Refining a nanobody against a DjlA N-terminal domain-containing protein

An isoleucine on a loop between helices marks this binding site, where leucines and aromatic residues sit alongside charged ones. The target is a co-chaperone DjlA N-terminal domain-containing protein from Rhodospirillales, possibly just one domain of it.

Target: MRQELQEIKVHIYEDGSISESELRLLRGLFAGGFGEEEAALLLDLNNVLSGEGLPEAFADLFVEMLAGYVVVDGAIDAARWEWMRSTMLNDNVIDAIELRLLGEIAARAKFVPDSLARYLK

Starting nanobody: QVQLQESGGGLVQAGGSLRLTCALSERSDNILVMGWFRQPPGKEREFVASLTVLDGSTHYTDSVKGRFTISRDNAENTLYLQMNSLKTEDTAVYYCAALERHDDDEPYFILYWGQGTQVTVSS

This is the structural model for those sequences.
């Protein structure tokens, strides 16, 4: 994990919340690259902080970045989808932010593989 | 499985009101979150509002805050979207959605969609 990303993660967990300035820093770092480690951080923040430490603007970042990670040029990346689905089911409370994310994925996907169609009806 | 049926759409002048209804075909204790999305002409489907079943908490996209209200009637197994102070940019096909989670041997979720109801706001 990039040093700047790790430093923000540590500070957020020490405070138990995400500030507006930390969100801006995350957006800036994600603009420089967004891979599995960045995606895992978003899922972990959503799970650990559970709404009380999560500003409304976090939901926008969460949905934007994770939908873009899973759907590339209108196609669902099967490995990224399965990783995200499994992580959400095992570690996260399912609530409004997950509805938004799954809805956004369904909206962006021009093709849904048969193996995933049962989850996006 | 659960089926969603929207109704209440139509043609209305700007500044007017509409109430959308989403009837669920069966009650399910596994539905955790319900919501509304919309697809404006020539655009992708976008989030409008959601309601968490357990605690009744609600969330809205910024453009509808203060004008739209999502609510639920447990007895009628129905989700509502009250739309006030309608604007031409609210013109869209509106979709009801429900997120169901099953915790069997291997947990999974299903996102259900309705067929959509057209809302047209004229100036």
């Amino acid at each position: 994990m990039r040093q700047e990303l790790q430093e923000i993660k540590v500070h957020i967990y020490e405070d138990g919340s995400i500030s507006e300035s930390e969100l801006r820093l995350l957006r800036g770092l994600f603009a420089g690259g967004f891979g599995e480690e960045e995606a895992a951080l978003l899922l972990d923040l959503n799970n650990v902080l559970s709404g009380e430490g999560l500003p409304e603007a976090f939901a926008d970042l969460f949905v934007e970045m994770l939908a873009g990670y899973v759907v590339v040029d209108g196609a669902i990346d099967a490995a990224r989808w399965e990783w995200m689905r499994s992580t959400m089911l095992n570690d996260n409370v399912i609530d409004a932010i997950e509805l938004r994310l799954l809805g956004e994925i369904a909206a962006r996907a021009k093709f849904v593989p048969d193996s995933l169609a049962r989850y996006l009806k | 499985q659960v089926q969603l049926q929207e109704s209440g759409g139509g043609l209305v002048q700007a500044g007017g009101s509409l109430r959308l209804t989403c009837a669920l075909s069966e009650r399910s204790d596994n539905i955790l979150v319900m919501g509304w999305f919309r697809q404006p002409p020539g655009k992708e489907r976008e989030f409008v509002a959601s309601l968490t079943v357990l605690d009744g908490s609600t969330h809205y996209t910024d453009s509808v805050k203060g004008r739209f209200t999502i609510s639920r009637d447990n007895a009628e197994n129905t989700l509502y979207l009250q739309m006030n102070s309608l604007k031409t940019e609210d013109t869209a096909v509106y979709y009801c959605a429900a997120l169901e989670r099953h915790d069997d041997d291997e947990p999974y979720f299903i996102l259900y969609w309705g067929q959509g109801t057209q809302v047209t706001v004229s100036s």

Numbering runs sequentially along each chain, without an antibody scheme. Every structure here, and every gain or loss in binding, is a computed estimate rather than a measurement. Each mutant is made from and compared with the running best, initially the starting nanobody.

Q: What does R101→S + F109→Y in the binder's CDR3 do?

A: Predicted affinity falls sharply. R101 hydrogen-bonds to the backbone of target L89, while F109 nestles among target W81, R85, L89 and L102. Serine has less reach and tyrosine adds a hydroxyl in mostly nonpolar surroundings, but the mutant cannot be placed reliably, and neither replacement can be blamed alone.

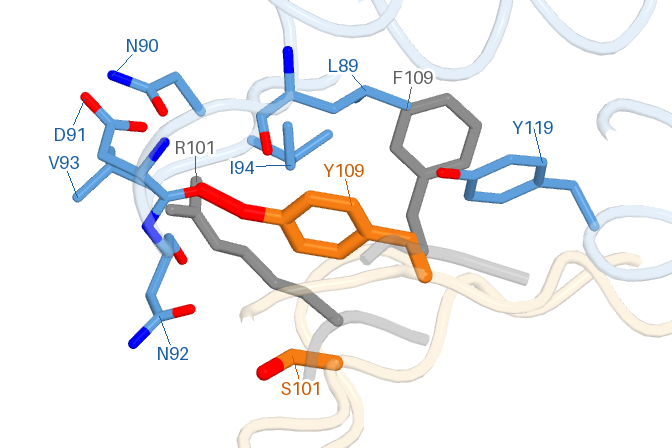
R101→S + F109→Y near target L89, N92 and Y119, with old side chains gray, new ones orange and target residues blue. Dashes in these pictures mark polar contacts in a single prediction; only those that persist from model to model count as bonds in the text.

Q: How does L111→A, further along CDR3, fare?

A: It is a far poorer predicted binder, with no dependable placement. L111 touches target L102 and makes backbone hydrogen bonds with target Y119 and K121. Alanine could still form those bonds, so the lost side-chain packing probably matters.

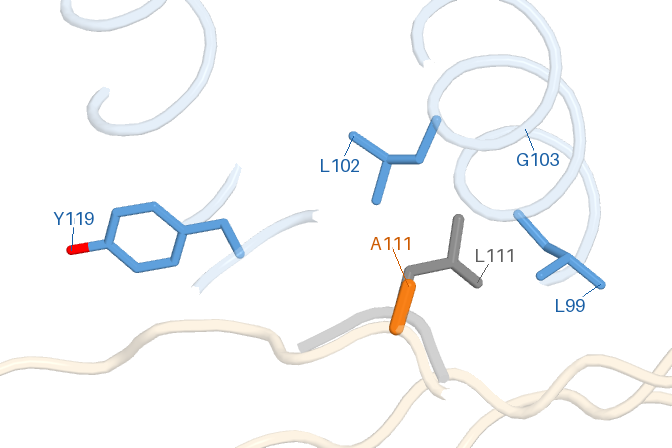
L111→A laid onto the earlier pose, near target L99, L102 and Y119.

Q: And L111→P?

A: Computed binding goes far down, and the complex becomes uncertain. Proline lacks an amide hydrogen and constrains the chain, which may disrupt the backbone pairing with target Y119 and K121.

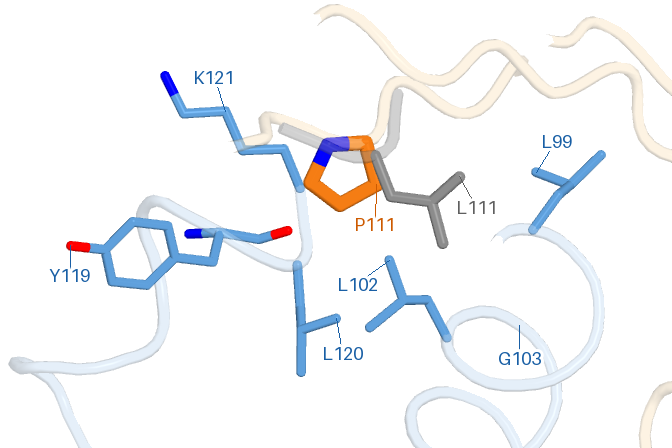
L111→P laid onto the earlier pose, near target L102, Y119 and K121.

Q: What about leucine's isomer, L111→I?

A: This is predicted to diminish binding greatly, leaving no clear binding mode. Isoleucine is equally large and nonpolar but branches next to the backbone, which suggests that shape matters beside target L102.

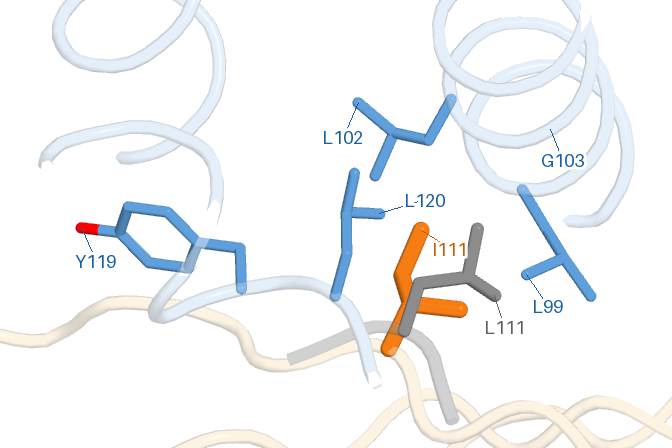
L111→I with target L102, Y119 and L120.

Q: What follows from T52→D in CDR2?

A: Predicted affinity falls steeply. T52 only grazes target A96, and the mutant has no trustworthy pose, so contacts explain little. Repulsion from nearby target D95 is one possibility.

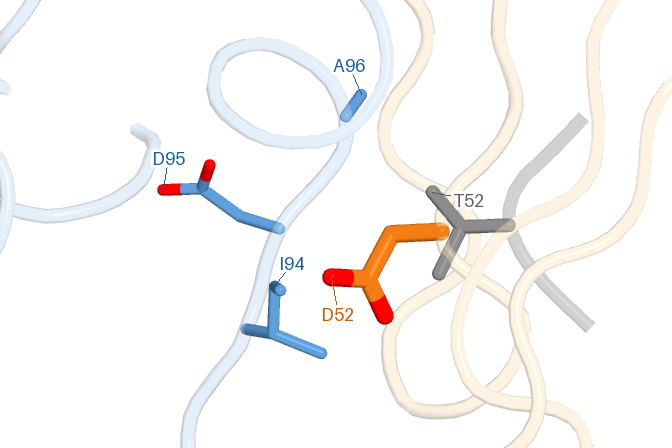
T52→D with target I94, D95 and A96.

Q: How does the binder respond to L99→Y in its CDR3?

A: It becomes a much poorer predicted binder. The leucine rests against target I94 and L102. A bulky phenol ring may not fit there, though the mutant's structure is too uncertain to show this.

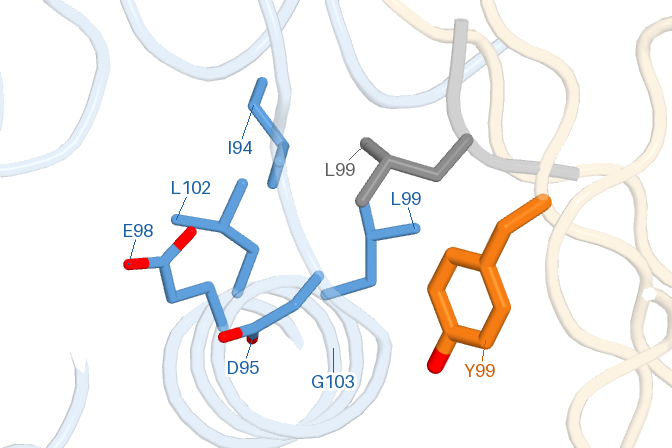
Binder L99→Y with target I94, E98, L99 and L102.

Q: What is the effect of F109→G in CDR3?

A: Computed binding goes down heavily, and no convincing complex emerges. Glycine removes the ring that contacts target W81, R85, L89 and L102, probably uncovering that patch and loosening the binder's loop.

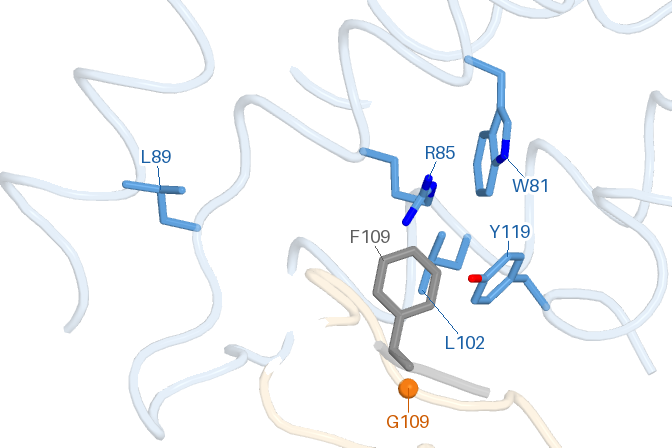
F109→G with target W81, R85, L89 and L102.

Q: What happens with G35→N in CDR1?

A: Predicted affinity falls a long way, leaving the pose in doubt. G35 just brushes target L99. Such light contact need not mean spare room, and glycine may be what lets the surfaces approach.

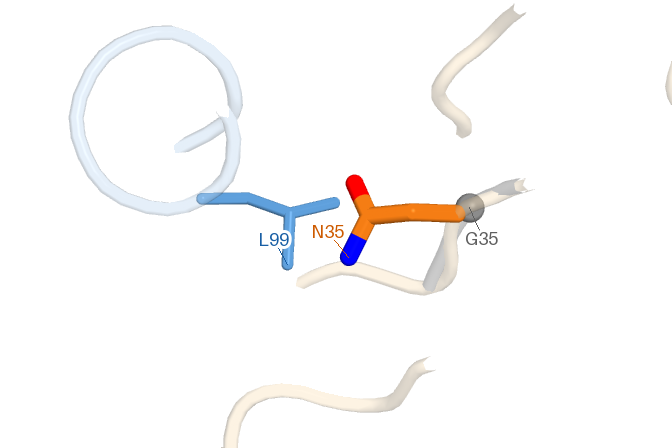
G35→N laid onto the earlier pose, beside target L99.

Q: How does L111→R in CDR3 compare?

A: It is a far poorer predicted binder, without a settled position on the target. A long, charged side chain seems ill suited to leucine's nonpolar contact with target L102.

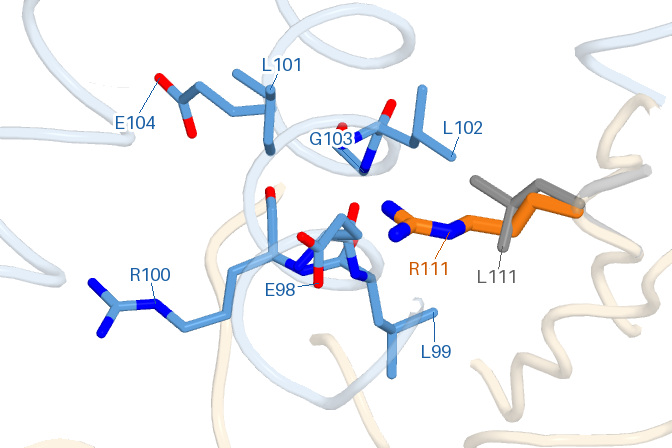
L111→R laid onto the earlier pose, near target L99, L102 and G103.

Q: What does V33→A in CDR1 do?

A: Predicted affinity rises, and this mutant becomes the running best. Valine touches target I94, D95, A96 and L99, whereas alanine keeps only L99. The smaller side chain may relieve crowding where the target's loop meets a helix.

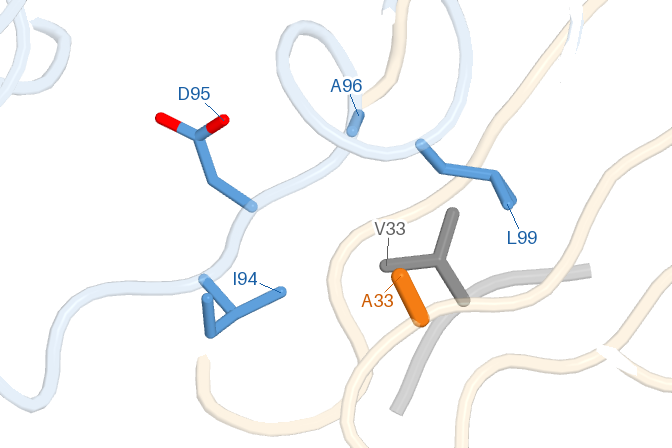
V33→A with target I94, D95, A96 and L99.

Q: With A33 in place, what does R101→V in CDR3 do?

A: It is predicted to boost binding and is carried forward. In the running best, arginine hydrogen-bonds to target N92 and the L89 backbone. Valine instead leans on target I94, a nonpolar match that may outweigh those bonds. Elsewhere, binder L99 gains target L99, binder I110 gains target K121, and binder F109 trades target M88 for Y119.

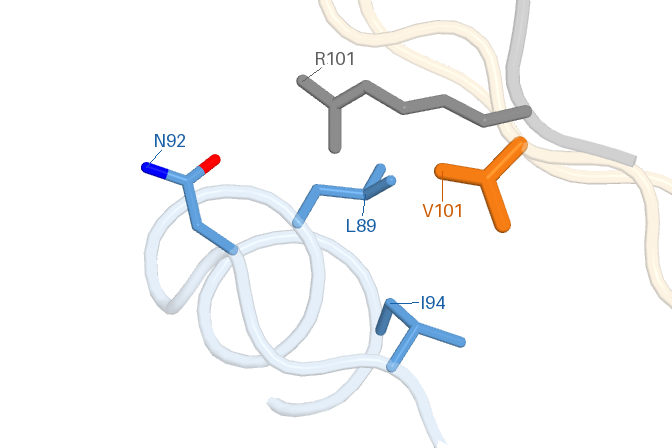
R101→V with target L89, N92 and I94.

Q: How does L111→E fare in this CDR3?

A: Computed binding goes far down, with no reliable pose. L111 now lies against target L102 and L120, and burying a carboxylate between leucines is probably costly.

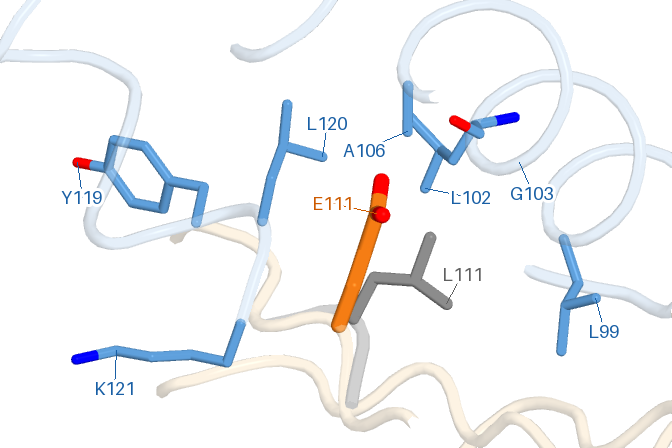
L111→E laid onto the earlier pose, near target L102, Y119 and L120.

Q: What about F109→V in the same loop?

A: The mutant is a much poorer predicted binder. Phenylalanine reaches target W81, R85, L89, L102 and Y119, but valine reaches only L89. Nonpolar character alone appears insufficient to cover this broad patch.

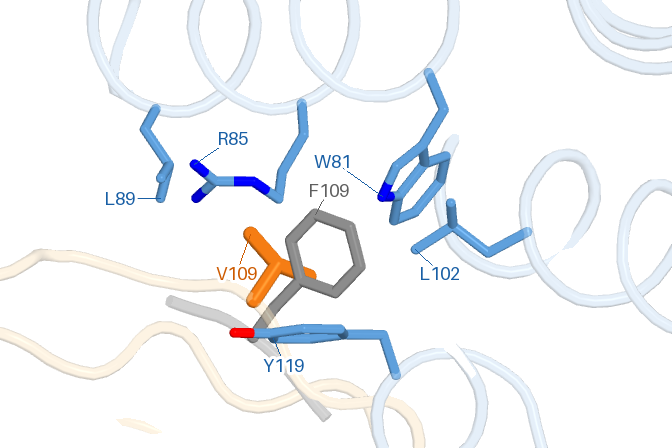
F109→V with target W81, R85, L89, L102 and Y119.

Q: What results from L99→I + L111→V in CDR3?

A: Predicted affinity falls. Binder I99 keeps target I94 but loses target L99 and L102. V111 keeps target L102 and the backbone bond to Y119, shifts its packing from L120 to Y119, and loses the bond to K121. Binder P107 also leaves target L89. Either replacement could be responsible.

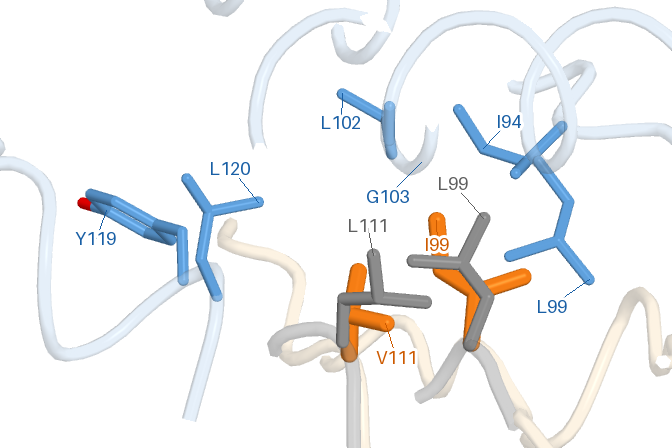
Binder L99→I + L111→V with target I94, L102, Y119 and L120.

Q: What does I110→W in CDR3 change?

A: It is predicted to diminish binding severely, and the complex is no longer well defined. I110 rests on target K121. Tryptophan's bulk might disturb binder neighbours F109 and L111, but the contacts do not settle this.

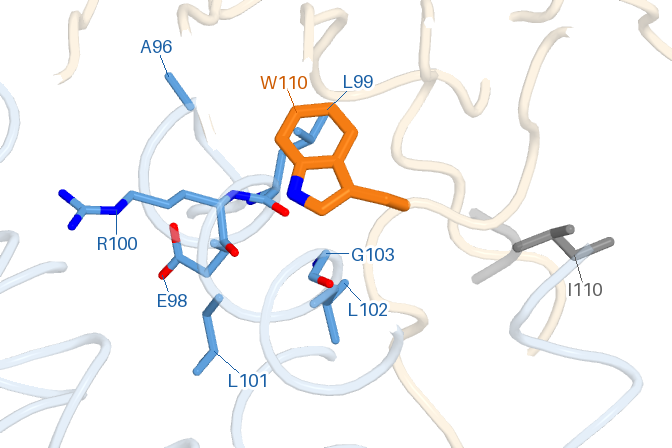
I110→W laid onto the earlier pose, with target L99, L102 and G103.

Q: How does L32→N in CDR1 turn out?

A: Computed binding goes up, and N32 joins the running best. Leucine hardly reaches target I94, while asparagine hydrogen-bonds to its backbone, a plausible source of the gain. Binder A33, L99 and L111 pick up target A96, E98 and L99, respectively. Binder S50 loses its bond to target A96, and binder H59 leaves target I97.

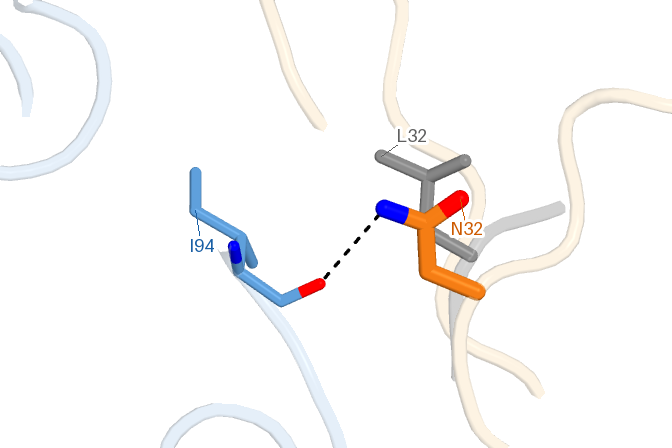
L32→N beside target I94.

Q: What comes of L54→R + L99→V, in CDR2 and CDR3?

A: The mutant is a better predicted binder, and both replacements are kept. L54 has no lasting target contact, and R54 only skims target V93. V99 retains target I94 and L99 but gives up E98 and L102. Binder N32 gains packing against target I94, S50 regains its bond to target A96, and H59 meets target A59, while A33 loses target A96 and L111 loses target L99 and L102. The interface seems to resettle, and neither replacement can be credited alone.

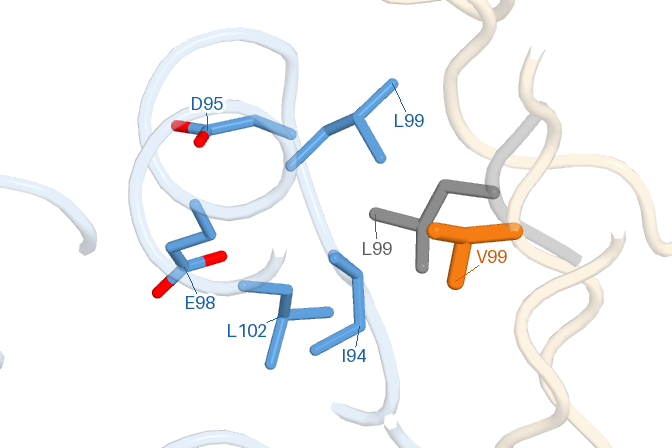
Binder L99→V with target I94, E98, L99 and L102.

Q: What happens with G35→Y in CDR1?

A: Predicted affinity falls sharply. Where glycine scarcely meets target L99, tyrosine hydrogen-bonds to its backbone and presses on it and target G103. The binder shifts, gaining contacts with target A106, A107 and K110, but N32 loses its hold on target I94 and A33 leaves target D95. As with asparagine, added bulk here probably prevents a close fit.

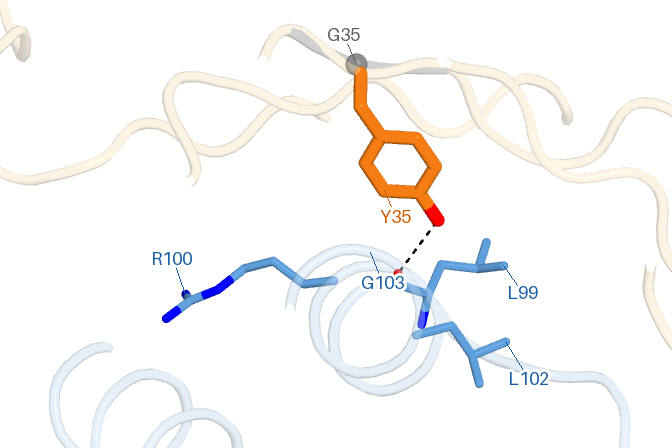
G35→Y with the old binder laid onto the new pose, near target L99, R100 and G103.

The best design overall carries L32→N + V33→A + L54→R + L99→V + R101→V. It is a far better predicted binder than the start, with a confidently modelled interface.

Final nanobody: QVQLQESGGGLVQAGGSLRLTCALSERSDNINAMGWFRQPPGKEREFVASLTVRDGSTHYTDSVKGRFTISRDNAENTLYLQMNSLKTEDTAVYYCAAVEVHDDDEPYFILYWGQGTQVTVSS

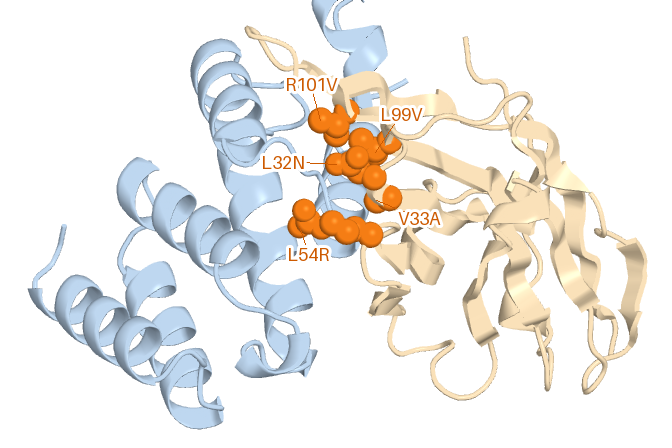
The whole final complex, with the target pale blue, the binder pale orange and side chains that differ from the start as orange spheres.

Against this target, the predictions favor a CDR3 anchored by F109, whose ring spans target W81, R85, L89, I94, L102 and Y119. They also favor leucine at binder 111, which in the final model lies against target Y119 and L120 and pairs with the R118 backbone. Around target I94 they favor compact binder side chains: asparagine at 32 for a backbone hydrogen bond, alanine at 33 and valine at 101. Valine at 99 is supported only together with R54. Binder F37, F47, S50, H59 and W113 add contacts, and K65 forms a salt bridge with target E56, though these positions are untested.

The predictions argue against bulk at binder 35, aspartate at 52, tyrosine at 99, a small residue at 109, tryptophan at 110, and shortening, reshaping or charging the leucine at 111.